Redesigning a minibinder for a DUF1499 domain-containing protein

The target is a DUF1499 domain-containing protein: MKRWFLMLVVTGAMLTQARAEGVLMPACPDSPNCVSSLAPEEDSHYVAPLNVPADMSETEMWMRLRTAIEETGGVITAQDSMRLDATYTTRFLRFVDDVTVIWNPVNRTLDIRSASRTGYYDFGANRRRVEAIRKAFLKPRGKPV

The starting minibinder: LFQEILEDLLKYQSVMRERAKNMTPEEIEAAFQELMRLLEEFMNEEGFNDEEQRKFFYQMQKEFYEEVMRQKEAQLQ

Predicted complex (target, then binder):
Amino acid sequence: MKRWFLMLVVTGAMLTQARAEGVLMPACPDSPNCVSSLAPEEDSHYVAPLNVPADMSETEMWMRLRTAIEETGGVITAQDSMRLDATYTTRFLRFVDDVTVIWNPVNRTLDIRSASRTGYYDFGANRRRVEAIRKAFLKPRGKPV
Amino acid sequence: LFQEILEDLLKYQSVMRERAKNMTPEEIEAAFQELMRLLEEFMNEEGFNDEEQRKFFYQMQKEFYEEVMRQKEAQLQ
């Protein structure tokens, strides 16, 4: 078998089936390879949303979120005024995890979901990813060039 | 690097347990051989040279392959 065949077996069919629908933010499936800030706080899928500082403009918020995602290894695939989608792809076997972020201007939170497209166990990767994004999003701004 | 390879191998095993149900023994063997080639290539390209850790990954996948083939044999009986 060729290298691309294994990648199709592991990754290719997943691209046709595992995408979240285009509504706001779907619930996590029963599998542990999903975290969401919209899950109940008692749910094992729960992760805290990103809090947006009161003095941060929406333009700066989105810029910092894009930077945080790129610094943590994500690729932004879509964005509008309320939503950002990104993917994280592993280097070895090219597994894809999807990140969805939705802006809530009333609460000043970024609701976030990170989910693997396939498999059952993620070994904490999706939760670790959200926490890495949070850390990068909240770090102090650099000075203007 | 060890953790990055380990997590992908564990994800592979989770996915392959389900997909193997609809694969022939020949396809399962071919997938195993391709995985072993990709693992070797990736470890070489990334400079992952710890021999004990490399042996751990090879043994881990060999044991998984044997597990899947036993389950396939039972399924075909």

All structures and binding outcomes here come from computer prediction, not from measurement.

What do Y12F and E34M do to the starting design? Y12, on the binder's first helix, packs against target V10 and L93, while E34, on the second, rests on target K2 and L6.

Result: A large predicted loss. F12 only grazes target L93 and F95, M34 has no lasting contact, and binder K11 loses its salt bridge to target D97. Either substitution could be responsible.

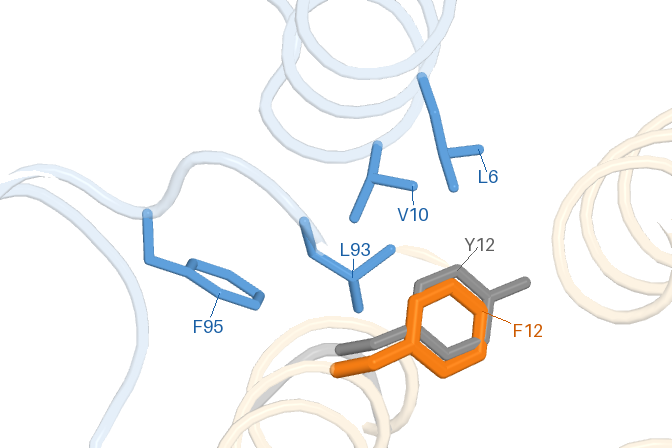
Y12F near target V10, L93 and F95, with the old side chain gray, the new one orange and target residues blue. Dashes in these pictures mark polar contacts in a single prediction; only those that persist from model to model count as bonds in the text.

How about K11R with L38I? K11, on helix 1, lies against target F95 and pairs with D97. L38, on helix 2, touches target R3 and L6.

Result: A predicted gain, making this the current lead. R11 keeps both contacts and adds target F123, while I38 meets target L6 and F92. Arginine's flat, charged tip may suit a site combining aromatic rings with an acid, though I38 could also contribute.

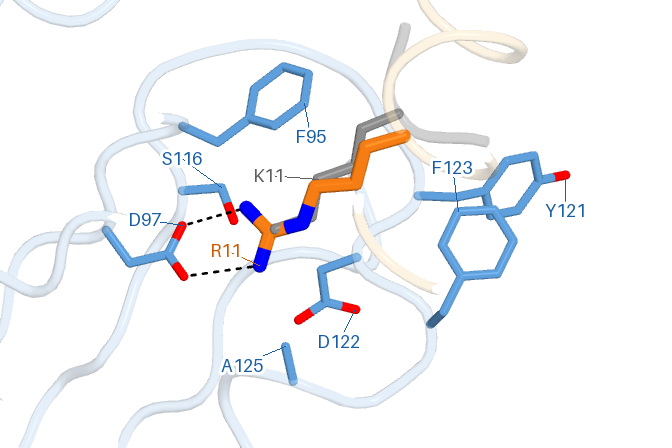
K11R with target F95, D97 and F123.

What happens with D8E and R11E? D8, on helix 1, hydrogen-bonds to target T90 and the L93 backbone, and packs against T90, F92, L93 and F95. R11 contacts target F95, F123 and D97.

Result: Predicted binding suffers a large loss. E8 keeps the hydrogen bonds but leaves target F95. E11 loses F123 and puts a negative charge beside D97, so repulsion is a likely factor.

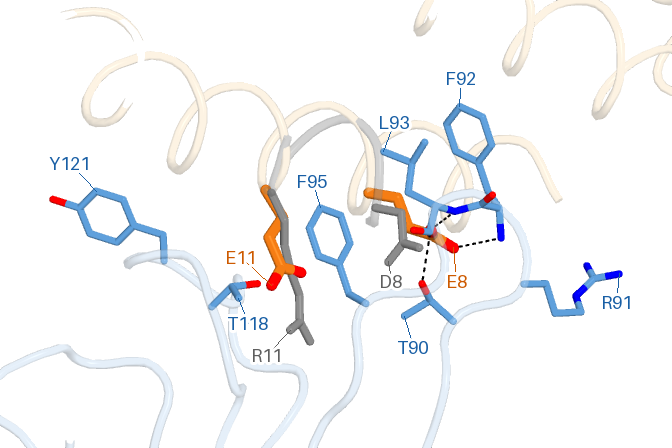
D8E and R11E among target T90, F92, L93 and F95.

What does L35W do on helix 2, where the leucine packs against target L93?

Result: The model predicts a loss. W35 reaches both target F92 and L93, but the binder shifts and its L9 comes away from F92. Despite new contacts from binder L1 and D8, the bulky ring seems to disturb the fit.

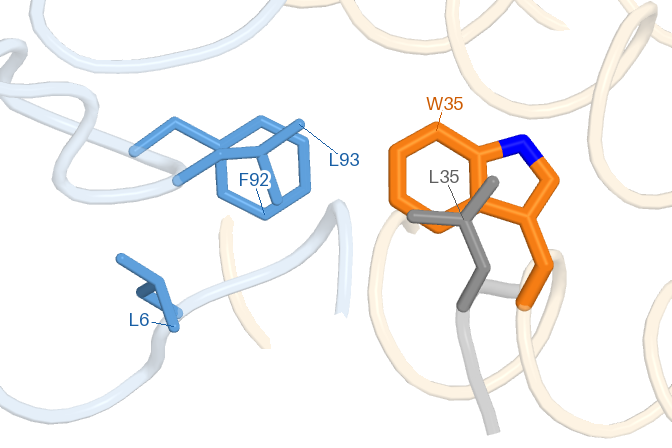
L35W beside target F92 and L93.

How do D8W and R11Y fare? They put aromatic rings in place of the aspartate bonded to target T90 and L93 and the arginine paired with target D97.

Result: A large predicted loss, with no reliable placement of the binder. Tryptophan cannot reproduce aspartate's compact hydrogen bonding, and tyrosine cannot form a salt bridge; either may matter.

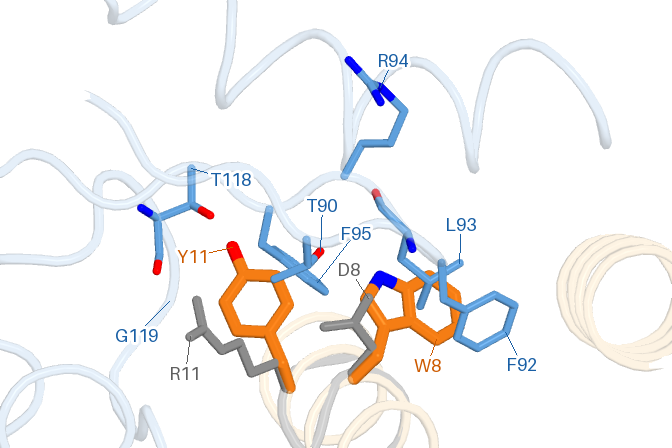
D8W and R11Y laid onto the earlier design's pose, near target T90, L93 and F95.

What about R11W with A31V? R11 touches target F95, F123 and D97, while A31, on helix 2, just brushes target F5.

Result: This pair brings a predicted loss. W11 packs against target T90, F95, D97, S116 and T118 and hydrogen-bonds to T118, and V31 meets target L6. The extra contacts apparently do not repay losing the salt bridge and F123, although the valine's effect is not separated out.

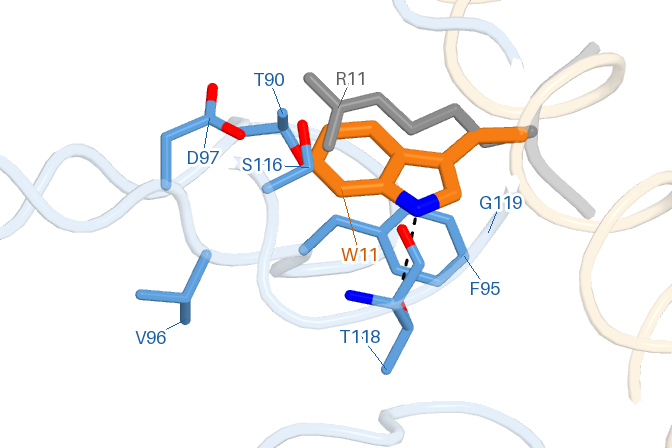
R11W among target F95, D97, S116 and T118.

What follows from F48L, in a binder loop, and K55E, on helix 3? Neither original residue has a persistent target contact.

Result: A predicted gain, and both substitutions join the current lead. The new residues also stay off the target, so contacts do not explain the improvement. An effect on the binder's own fold or charge is possible.

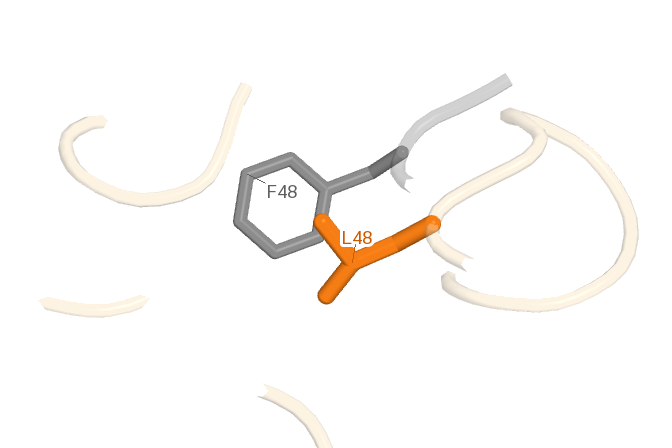
F48L, with no target residue close enough to draw.

How does the current lead respond to R11K and F42Y? R11 contacts target F95, F123 and D97, with the positive R129 nearby. F42, on helix 2, packs against target R91 and F92.

Result: The predicted loss is large, and the binder finds no dependable position. A shorter cation and an added hydroxyl are modest changes, but this step cannot tell their effects apart.

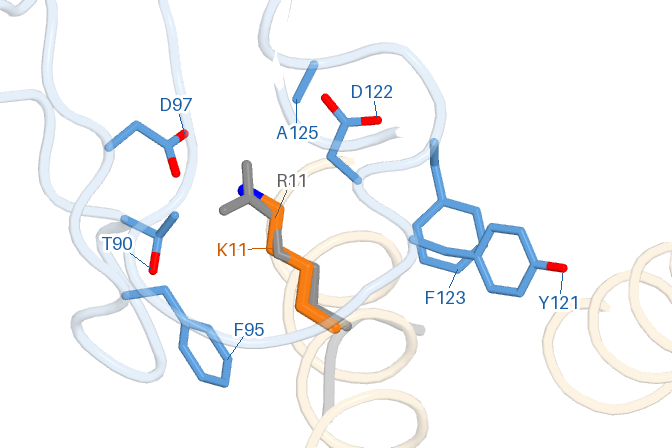
R11K near target F95, D97 and F123.

What do I38V and L39K change? Both original helix 2 residues pack against target F92.

Result: Another large predicted loss. V38 scarcely reaches target F92 and L93, K39 still lies on F92, and binder E7 loses its salt bridge to target R128. A smaller side chain and a new charge probably make a poorer cover for the hydrophobic ring.

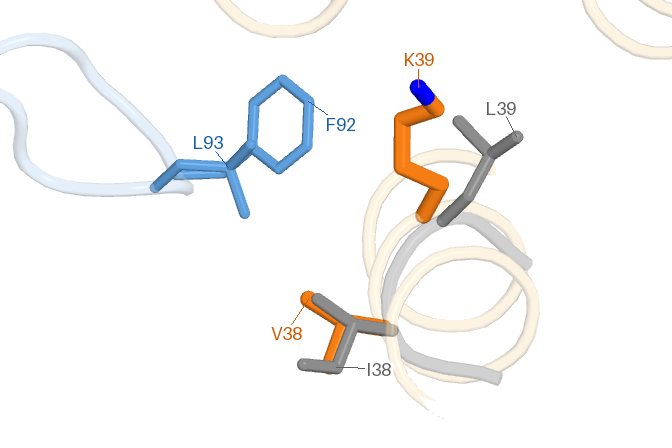
I38V and L39K beside target F92 and L93.

What if R11K is paired with V15H? R11 bridges to target D97 and touches F95 and F123; V15, a turn along helix 1, only grazes target F95 and G119.

Result: The prediction is a large loss. K11 keeps the two aromatic contacts but not the salt bridge, and H15 merely brushes target G119. The missing charge pair plausibly accounts for some of the drop.

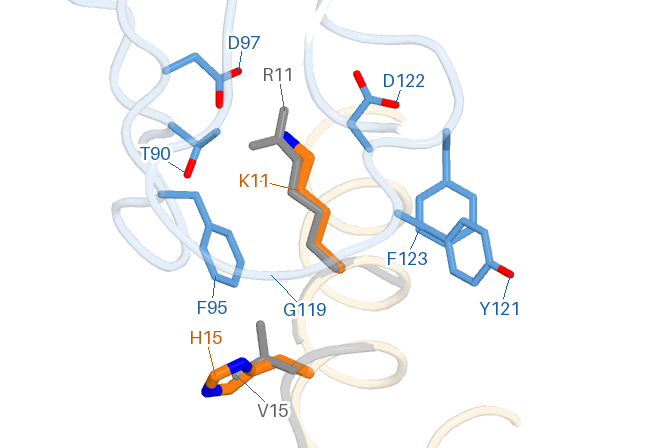
R11K and V15H near target F95, D97, G119 and F123.

What does Q3E do near the start of helix 1, where the glutamine makes no regular target contact?

Result: Predicted binding is essentially unchanged, and the current lead stays. E3 also keeps clear of the target, which probably explains why its charge matters so little.

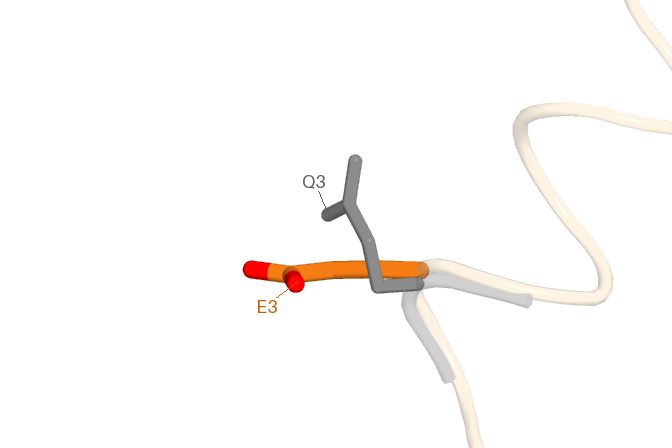
Q3E, with no target residue near enough to show.

How about R11E with S14A? R11 pairs with target D97 and touches F95 and F123. S14, on helix 1, packs against target Y121 and hydrogen-bonds to its backbone.

Result: A large loss is predicted. E11 retains only target F95, and A14 barely reaches Y120. Binder V15 picks up target T118, but that seems a poor trade for a salt bridge and a hydrogen bond.

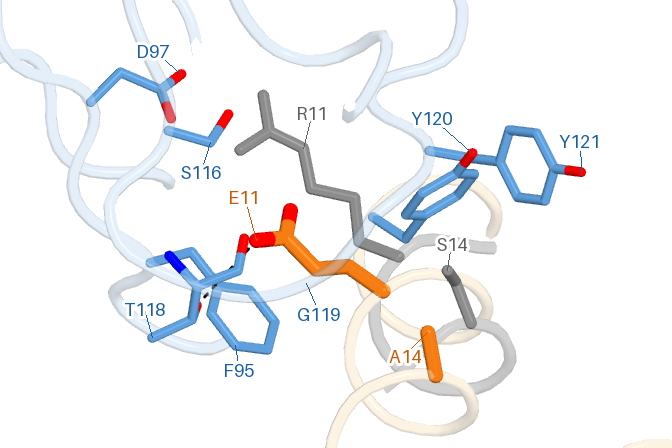
R11E and S14A near target F95, D97, Y120 and Y121.

What does R11K do alone, replacing the arginine that contacts target F95, F123 and D97?

Result: It gives a predicted loss. K11 holds both rings but misses D97. Lysine made that salt bridge in the starting design, so arginine may simply make it more reliably. The larger losses seen with F42Y or V15H added suggest that each carries a cost of its own in combination with K11.

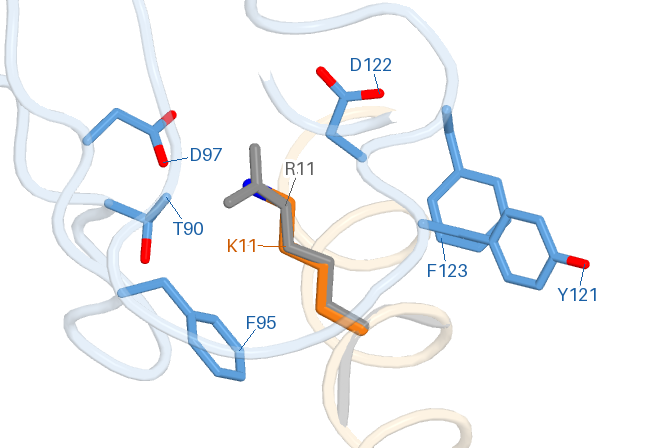
R11K near target F95, D97 and F123, with the old binder laid onto the new pose.

What happens with S14D, where the serine touches target Y121 and bonds to its backbone?

Result: A predicted gain carries D14 into the current lead. It hydrogen-bonds to the backbones of both target Y120 and Y121 and packs against both, while binder V15 settles on target T118. A carboxylate can accept hydrogen bonds from neighboring backbone NH groups, which likely suits this loop.

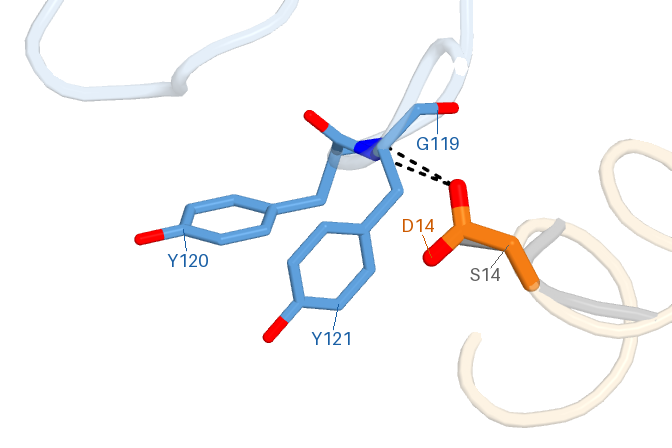
S14D beside target Y120 and Y121, with the old binder laid onto the new pose.

What is the effect of E46V, which replaces a helix 2 glutamate paired with target R91?

Result: The prediction hardly moves, and the current lead keeps E46. V46 makes only glancing contact with R91. The salt bridge seems dispensable, perhaps because binder E4 also pairs with that arginine.

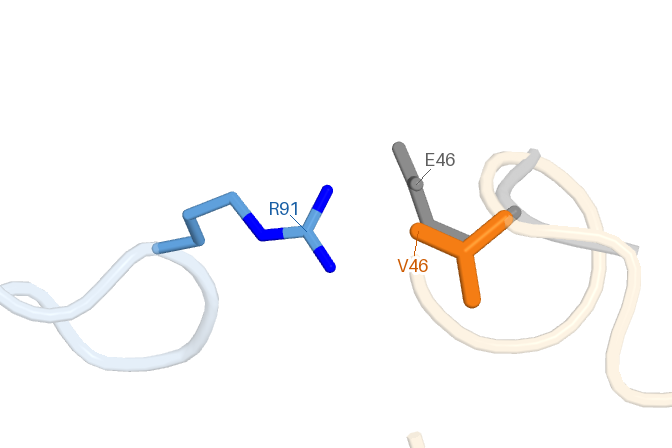
E46V beside target R91.

How do R19K and F42L fare? R19, on helix 1, skims target T118, while F42 lies against target R91 and F92.

Result: Together they cause a large predicted loss. K19 has no stable contact, and L42 keeps only F92. Binder E4, D8 and R11 also lose, respectively, packing on target R91, packing on F95 and a hydrogen bond to S116. The phenylalanine may help seat the whole interface, though R19K could share the responsibility.

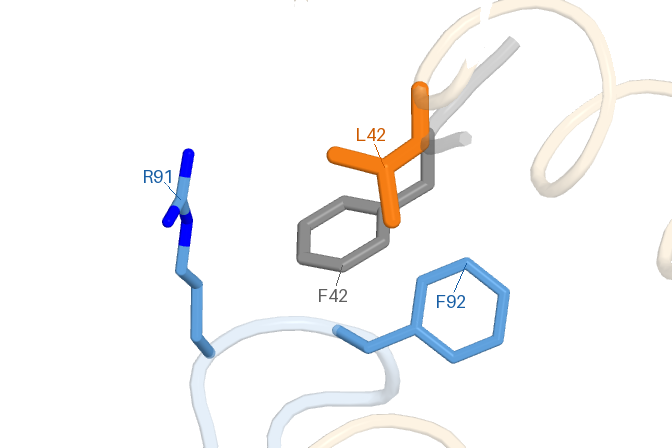
F42L beside target R91 and F92.

What about D14F with R19Y? D14 bonds to the backbone of target Y120 and Y121, and R19 lightly touches target T118.

Result: A large predicted loss, accompanied by a shift of the binder. F14 touches only Y121, Y19 makes no lasting contact, and binder R11 loses target S116 and F123. Phenylalanine's ring cannot replace the hydrogen bonds, a likely part of the cause.

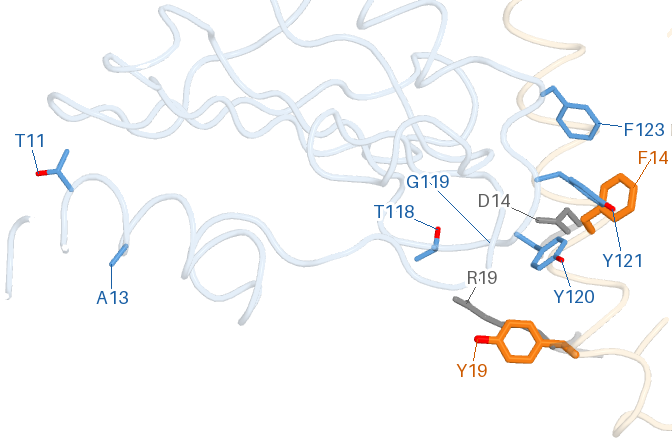
D14F and R19Y near target T118, Y120 and Y121.

What do L10G and Y12F do on helix 1? L10 packs against target F123, and Y12 against target L93.

Result: No appreciable change is predicted, so neither is kept. G10 barely touches F123, F12 contacts target L6 and L93, and binder V15 and M23 pick up target V9 and F5. These contacts may offset the missing leucine. Y12F is evidently tolerable here, so the first step's loss may reflect E34M or the different background.

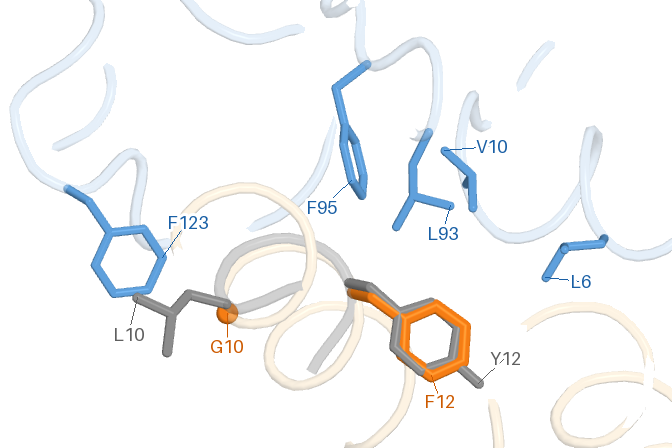
Y12F and L10G near target L6, L93 and F123.

How does D8Y behave with V15Q? D8 hydrogen-bonds to target T90 and the L93 backbone, beside F92 and F95, and V15 rests on target T118.

Result: The predicted loss is large, with no trustworthy binding position. As with D8W, a big ring may not fit the aspartate's niche, but every substitution at position 8 came with a second one, so this remains an inference.

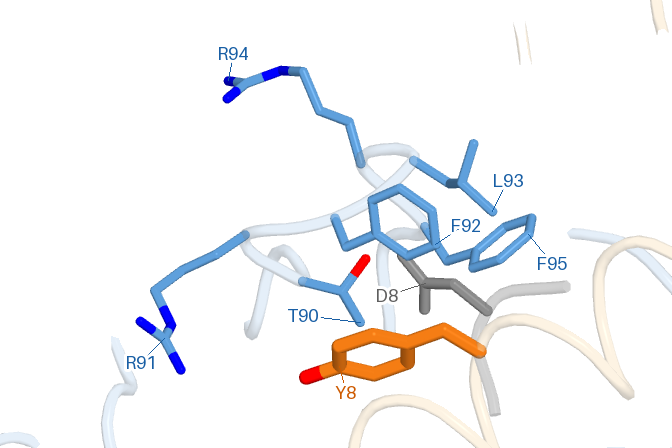
D8Y among target T90, F92, L93 and F95.

The best design overall carries K11R, S14D, L38I, F48L and K55E. It shows a large predicted gain over the start, with a confidently modelled interface.

Its sequence: LFQEILEDLLRYQDVMRERAKNMTPEEIEAAFQELMRILEEFMNEEGLNDEEQREFFYQMQKEFYEEVMRQKEAQLQ

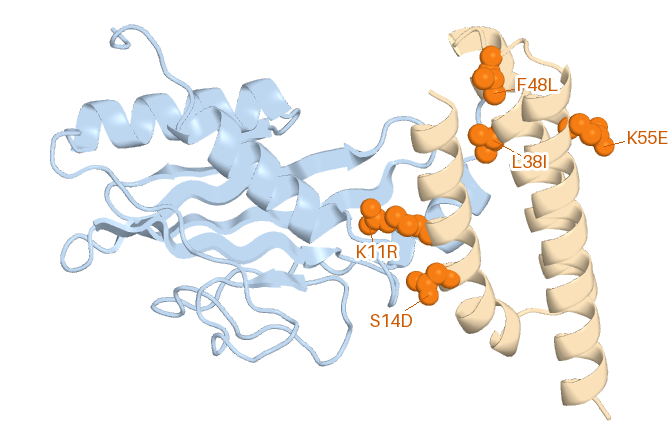
The whole final complex, with the target pale blue, the binder pale orange and side chains that differ from the start as orange spheres.

For this target, the predictions favor three polar anchors on the binder's first helix. Aspartate at 8 bonds to target T90 and the L93 backbone. Arginine at 11 pairs with target D97, bonds to S116 and packs against F95 and F123. Aspartate at 14 grips the backbone of target Y120 and Y121.

Around these, the models favor hydrophobic cover for target F92 and L93, supplied by binder I5, L9, Y12, L35, I38, L39 and F42, with V15 on target T118. Binder E4 and E46 pair with target R91, and E7 with R128, although E46 appears replaceable.

The predictions argue against lysine or tryptophan at 11, an acid there beside target D97, and tryptophan at 35. On the weaker evidence of paired substitutions, they also discourage rings at 8 or 14, changes to F42, and smaller or charged side chains at 38 and 39.